# Fitting an antibody to a charged and greasy surface

Arginines favor acidic or polar partners, hydrophobic side chains favor shelter from water, and exposed backbone needs well-aimed hydrogen bonds. This site, on a transcriptional regulator from the Terrabacteria group, posed all three problems to an antibody Fv.

Target: MTTLGIKTSATATATFPELLTAEQVAELLGVSAATVSRWGALREHGADVGPPCYTLSDRVRRWDAAEVRAWLRKVRR

Starting Fv: VH: EVQLLESGGGLVQPGGSLRLSCAVSGITFSSAYMNWVRQAPGKGLEWIGIITDSGGTSYATWAKGRFTISRDNSKNTVYLQMNSLRAEDTAVYYCARDNVRGLGVKGLDLWGQGTLVTVSS VL: DIQMTQSPSSVSASVGDRVTITCQSSPSDVEVLVSWYQQKPGKAPKLLIYEADKLQSGVPSRFSGSGSGTDFTLTISSLQPEDFATYYCGGDDVDIVKSTFGGGTKVEIK

Folding the sequences together gives this model.
Amino acid sequence: MTTLGIKTSATATATFPELLTAEQVAELLGVSAATVSRWGALREHGADVGPPCYTLSDRVRRWDAAEVRAWLRKVRR
Amino acid sequence: EVQLLESGGGLVQPGGSLRLSCAVSGITFSSAYMNWVRQAPGKGLEWIGIITDSGGTSYATWAKGRFTISRDNSKNTVYLQMNSLRAEDTAVYYCARDNVRGLGVKGLDLWGQGTLVTVSS
Amino acid sequence: DIQMTQSPSSVSASVGDRVTITCQSSPSDVEVLVSWYQQKPGKAPKLLIYEADKLQSGVPSRFSGSGSGTDFTLTISSLQPEDFATYYCGGDDVDIVKSTFGGGTKVEIK
Repeated sequence: MTTLGIKTSATATATFPELLTAEQVAELLGVSAATVSRWGALREHGADVGPPCYTLSDRVRRWDAAEVRAWLRKVRR
Repeated sequence: EVQLLESGGGLVQPGGSLRLSCAVSGITFSSAYMNWVRQAPGKGLEWIGIITDSGGTSYATWAKGRFTISRDNSKNTVYLQMNSLRAEDTAVYYCARDNVRGLGVKGLDLWGQGTLVTVSS
Repeated sequence: DIQMTQSPSSVSASVGDRVTITCQSSPSDVEVLVSWYQQKPGKAPKLLIYEADKLQSGVPSRFSGSGSGTDFTLTISSLQPEDFATYYCGGDDVDIVKSTFGGGTKVEIK
């Protein structure tokens, strides 16, 4: 029940973040994966949009699940 | 109401430089993402680049190195600095807002009237 | 940079006709967010459709967008005299902050 705890073997270290793909973030937020990816690209250029992410390469990004949740709480009105 | 107003166009010689301005009113400029788009006479639209709310930029490959976008939030204005101008840079230059706030990506939903730049000897 | 290949380059149609305009993005392994714009002579472009299929506020419901992957379509279900204009697709690369417009489609009313 806790927060996407269905992640495979993410328990290798206590400090390793639980990482999500754009598709997984999109499913949680009810938006398209394309939108989530575009947010990540814009954030690389300093935009204040969408949740924080890791840019692993020009076209590969991952999101820390905890940071996505924290961001969602911040944008709630 | 909401206005995007370009200025600074005119006649310039090849090899010259020109700075265009886009004054923005009626929206919160500090959070706006601003684009420059040009259109040569009788031709299609051509994206130049974007500046984000924090001042980060990205450009079309053909524009990089010659064109620079900047912003001054105290004046609610975005600029396009154009250097080493050529005849093929003759166009109407538009500024446009990219509405990416919230949960959606909405494209360029506000446009200025455009300003004409003519590069000719 | 991505390319947006728009077709046809022009179309001549009568009031009431259904008009369809297409855009194809390349390369095929780059995902895009697609918008559609209308431009009348002497005017700035006007946004019609964003995120491929979402209607911009204030745009008549006879305009619709569809498509996914690399193939996208703007449809005018019943052409009106005021729809004489040039239409452009715009593609935003989802991974790199770059955008590209299609070459445009001129819609002429017979």

The structures and binding effects here were computed, and only experiments could confirm them. Numbering runs sequentially along each chain.

## Step 1

Heavy-chain T to G at position 52 came with light-chain V to M at position 97. The threonine had touched target H45 and A47 and hydrogen-bonded to the H45 backbone, while the valine lay against target A41, L42 and H45.

The pair was predicted to bind far worse than the start, with no reliable bound structure. Glycine may have removed support while methionine crowded a snug site.

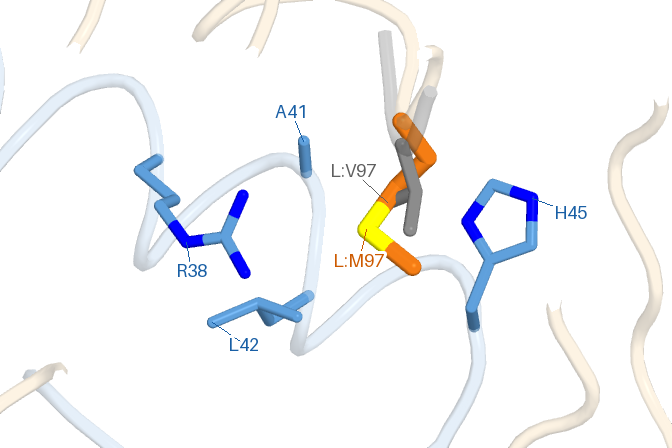
Light-chain V to M at position 97 (old side chain gray, new orange), with target R38, A41, L42 and H45 (blue). Only one of the repeated predictions is pictured each time, with dashes for its possible hydrogen bonds; the description keeps to bonds found in a majority of the models.

## Step 2

Heavy-chain D to Y at position 53 and G to L at position 104 joined light-chain I to W at position 96. The aspartate had hydrogen-bonded to the backbone of target D48, the glycine had no lasting contact, and the isoleucine met target R38 and R59.

Predicted binding was much weaker, and the antibody could not be placed confidently. Perhaps the added bulk did not fit.

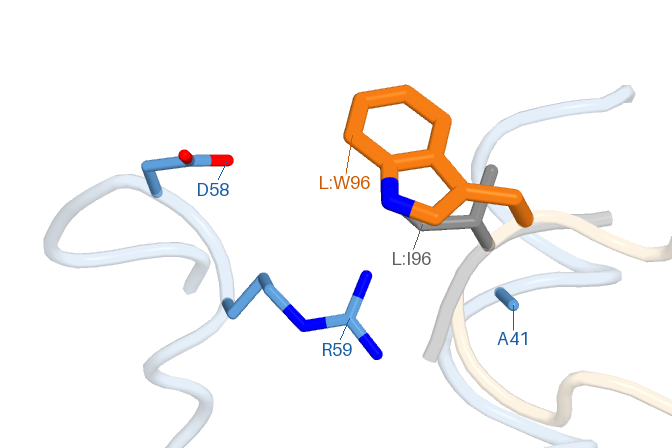
Light-chain I to W at position 96, with target A41, D58 and R59.

## Step 3

Next came heavy-chain L to P at position 103 and light-chain D to H at position 93. The leucine had covered target V31 and W39. The aspartate had formed a salt bridge with target R59 and, through its backbone, hydrogen-bonded to R38.

This variant was predicted to bind far worse, and its contacts were uncertain. Proline may have distorted the loop over the hydrophobic patch.

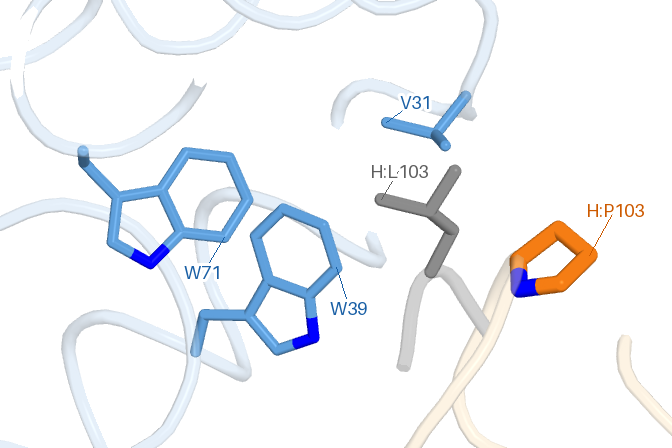
Heavy-chain L to P at position 103, with target V31, W39 and W71.

## Step 4

The heavy chain received G to T at position 104 and V to L at position 105. Only the valine had made steady contact, with target T35 and R38.

Predicted to bind more tightly, this design became the running best. Heavy-chain L105 kept those partners, T104 found none, and V100 gained target V49. The loop may have settled more snugly, though neither mutation was tested alone.

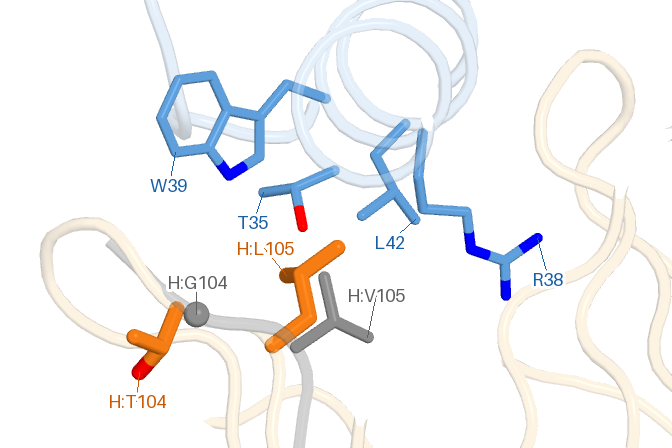
Heavy-chain G to T at position 104 and V to L at position 105, with target T35, R38 and W39.

## Step 5

The light chain took L to K at position 33 and D to Y at position 95. The leucine had rested against target A34 and R38, and the aspartate had paired with target R59.

The result was predicted to bind much more weakly. Lysine traded target R38 for a hydrogen bond to T35, and tyrosine reached target S37 but lost the salt bridge. A more positive surface probably suited the arginines poorly.

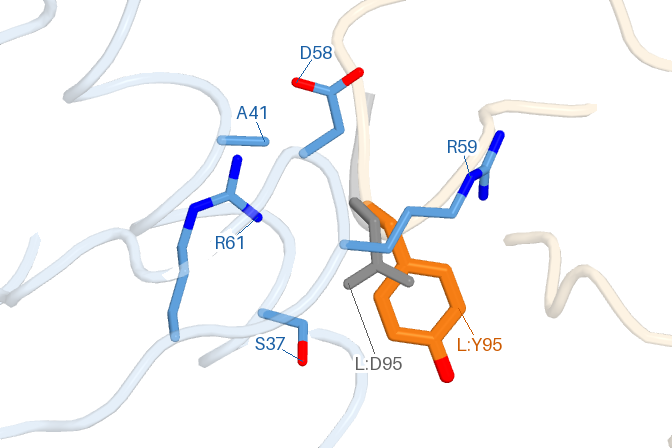
Light-chain D to Y at position 95, with target S37, R59 and R61.

## Step 6

Heavy-chain D to Q at position 53 and S to K at position 54 accompanied light-chain I to V at position 96. The heavy-chain pair had hydrogen-bonded to the target backbone at D48 and G46, and the isoleucine had leaned on target R59.

Binding was predicted to be worse. Those hydrogen bonds vanished and valine fell short of the arginine, plausibly explaining the decline.

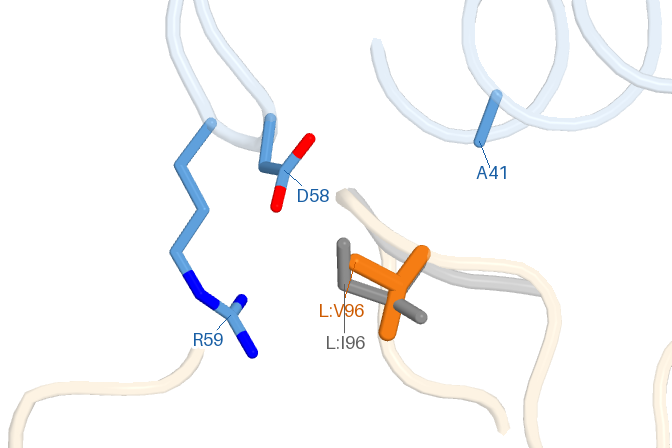
Light-chain I to V at position 96, with target D58 and R59.

## Step 7

This step combined heavy-chain S to A at position 54, heavy-chain S to F at position 58 and light-chain I to M at position 96. Respectively, the originals had hydrogen-bonded to target G46, grazed H45, and contacted R38 and R59.

The combination was predicted to bind far worse. Phenylalanine reached target L42 and H45, but hydrogen bonds to the target's G46 and H45 backbone disappeared, as did position 96's bond to R38. The ring may have displaced its loop.

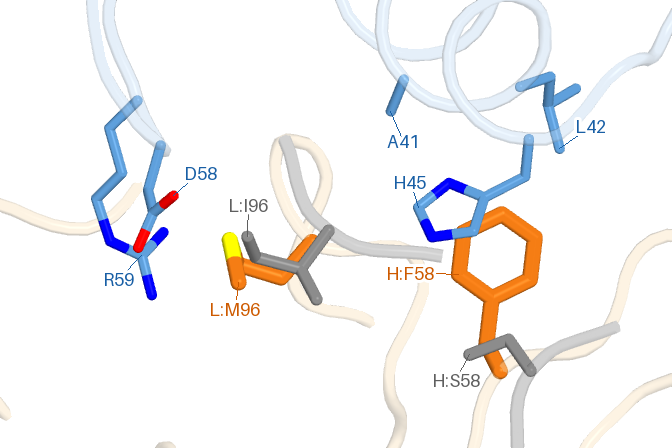
Light-chain I to M at position 96 and heavy-chain S to F at position 58, with target L42, H45 and R59.

## Step 8

Light-chain D to S at position 95 and K to L at position 98 replaced a salt-bridge partner of target R59 and a residue skimming target R38.

The design was predicted to bind more weakly. Serine kept the backbone hydrogen bond to target R61 but lost the salt bridge, and light-chain D92 lost its own with target R38. Poorer charge pairing was a likely cause.

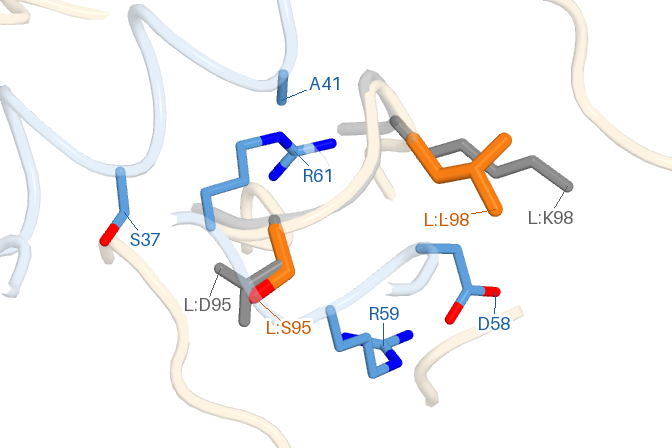
Light-chain D to S at position 95 and K to L at position 98, with target R59 and R61.

## Step 9

Light-chain D to G at position 92 and D to T at position 95 changed acids paired with target R38 and R59.

Predicted binding was far worse. Glycine scarcely reached its arginine, and threonine's hydrogen bond to target R59 apparently could not replace the lost charge attraction.

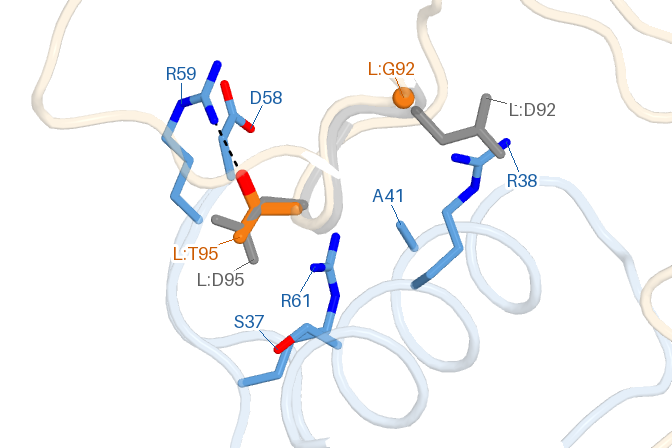
Light-chain D to G at position 92 and D to T at position 95, with target R38 and R59.

## Step 10

Heavy-chain D to L at position 53 came with light-chain D to P at position 93. The former aspartate had engaged target D48's backbone, the latter target R38 and R59.

This variant was predicted to bind much more weakly, and no dependable complex emerged. Leucine's side chain cannot hydrogen-bond and proline restricts the backbone, so either could have contributed.

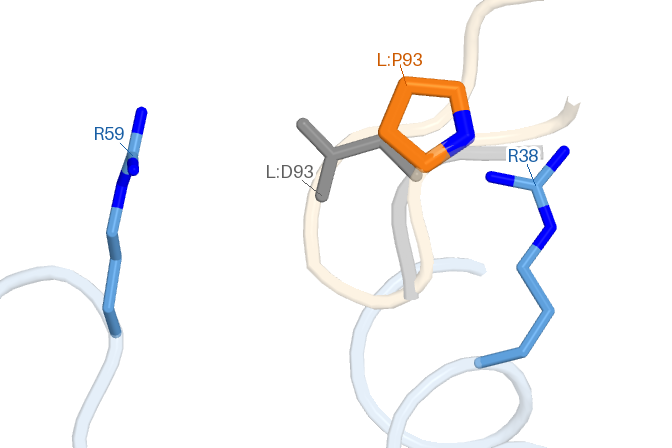
Light-chain D to P at position 93, with target R38 and R59.

## Step 11

Light-chain D to K at position 93 and V to N at position 97 altered a partner of target R59 and the valine against target A41, L42 and H45.

Far worse binding was predicted, without a trustworthy structure. Lysine may have repelled the arginines, and asparagine may have been too polar for the valine's niche.

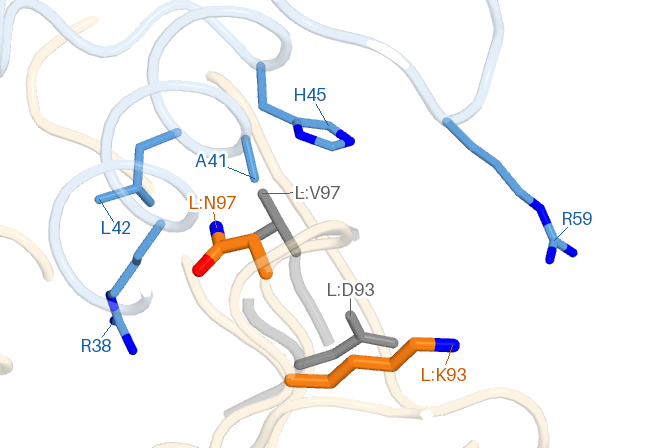
Light-chain D to K at position 93 and V to N at position 97, with target L42, H45 and R59.

## Step 12

The light chain received L to Q at position 33 and D to Q at position 93. Both originals had contacted target R38, the leucine also touching A34 and the aspartate R59.

The pair was predicted to bind far more weakly, leaving its placement unresolved. Losing a hydrophobic contact and a charge together may have been too costly.

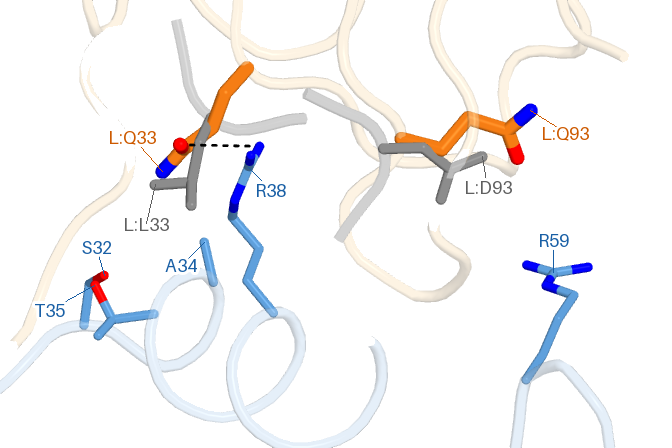
Light-chain L to Q at position 33 and D to Q at position 93, with target A34, R38 and R59.

## Step 13

Heavy-chain Y to I at position 33 joined light-chain D to H at position 93 and D to K at position 95. The tyrosine had touched target A47 and hydrogen-bonded to D48's backbone, while the aspartates paired with target R59.

The design was predicted to bind better and became the running best. Yet isoleucine only brushed target A47 and V49, and the salt bridges to target R59 and R38 were gone. The contacts did not explain the gain.

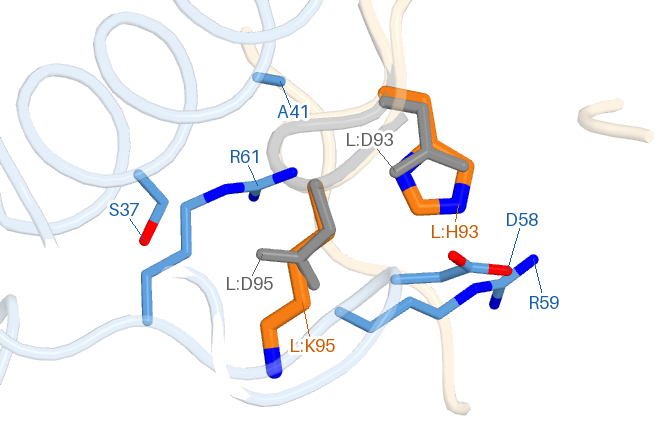
Light-chain D to H at position 93 and D to K at position 95, with target R59 and R61.

## Step 14

Light-chain H to D at position 93 and K to D at position 95 restored the aspartates. The outgoing residues had hydrogen-bonded through their backbones to target R38 and R61.

Predicted binding was tighter, making this the running best. The backbone bonds stayed and the salt bridges to target R59 returned, probably supplying the gain. This design differed from step 4's only by heavy-chain I33, which isolated that mutation as favorable.

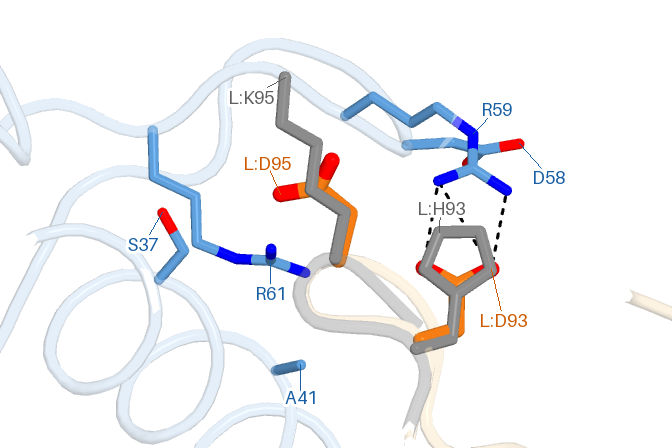
Light-chain H to D at position 93 and K to D at position 95, with target R59 and R61.

## Step 15

Heavy-chain G to D at position 56 accompanied light-chain D to Y at position 92. The glycine had grazed target H45, and the outgoing aspartate had lain against target R38.

This variant was predicted to bind worse, although the new aspartate hydrogen-bonded to target H45 and tyrosine still touched R38. Removing negative charge beside the arginine may have outweighed the new bond.

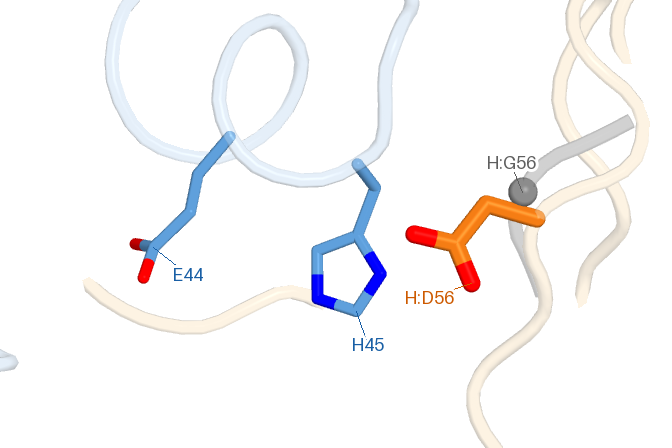
Heavy-chain G to D at position 56, with target E44 and H45.

## Step 16

Heavy-chain I to D at position 50 came with light-chain V to G at position 94. The isoleucine had just reached target L42, and the valine had nestled against target A34 and S37.

Binding was predicted to be much weaker. Aspartate found no steady partner, and glycine kept only the backbone bond to target R38. Lost packing and an unpaired charge were plausible causes.

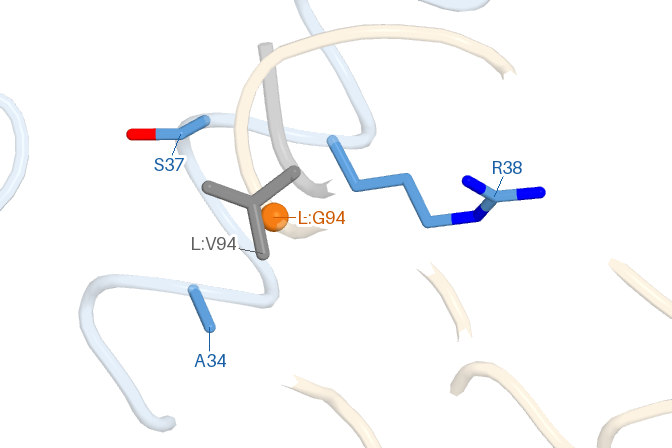
Light-chain V to G at position 94, with target A34, S37 and R38.

## Step 17

Heavy-chain L to P at position 105 joined light-chain D to N at position 93. The leucine had spanned target T35, R38 and W39, and the aspartate had paired with target R59.

The result was predicted to bind more weakly. Proline retained only target T35, and R59 lost its salt bridges. Either loss could have mattered.

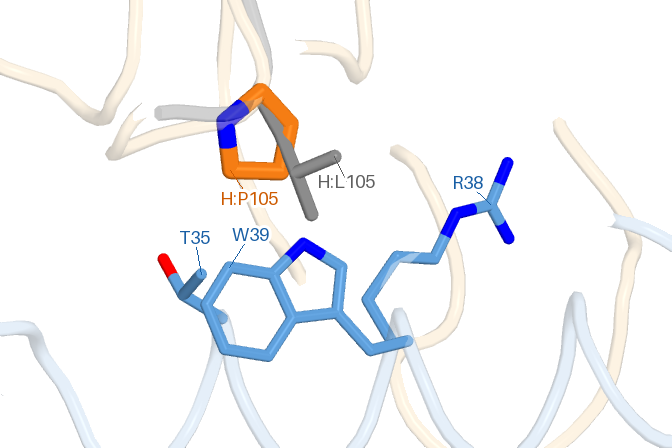
Heavy-chain L to P at position 105, with target T35, R38 and W39.

## What the target wanted

The best design came from step 14 and was predicted to bind far better than the start. It carried heavy-chain Y to I at position 33, G to T at position 104 and V to L at position 105.

Final Fv: VH: EVQLLESGGGLVQPGGSLRLSCAVSGITFSSAIMNWVRQAPGKGLEWIGIITDSGGTSYATWAKGRFTISRDNSKNTVYLQMNSLRAEDTAVYYCARDNVRGLTLKGLDLWGQGTLVTVSS VL: DIQMTQSPSSVSASVGDRVTITCQSSPSDVEVLVSWYQQKPGKAPKLLIYEADKLQSGVPSRFSGSGSGTDFTLTISSLQPEDFATYYCGGDDVDIVKSTFGGGTKVEIK

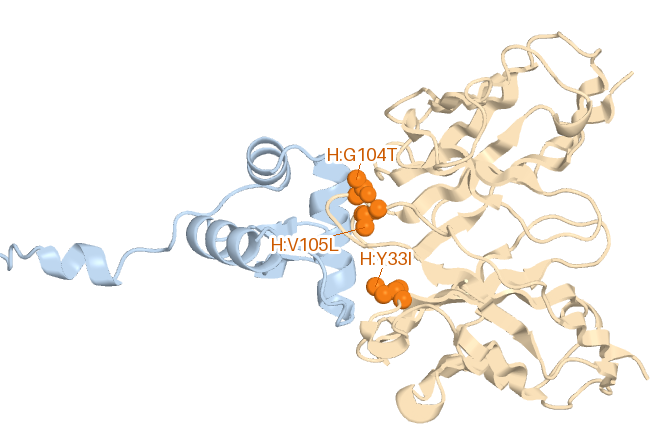
The final complex, with the target pale blue, the binder pale orange and side chains changed from the start as orange spheres.

The predictions favored acids at light-chain 92, 93 and 95, facing target R38 and R59. They favored aliphatic side chains at light-chain 33, 94, 96 and 97, and leucines at heavy-chain 103 and 105 around target W39, with threonine between them. Short polar residues at heavy-chain 52 to 54 suited the target backbone from H45 to D48, and isoleucine outperformed tyrosine at heavy-chain 33.

Because mutations came in groups, most single-position preferences remained inferences. Overall, the predictions argued against positive charge near the arginines, proline or glycine in place of contacting side chains, and extra bulk at the expense of hydrogen bonds to the target backbone.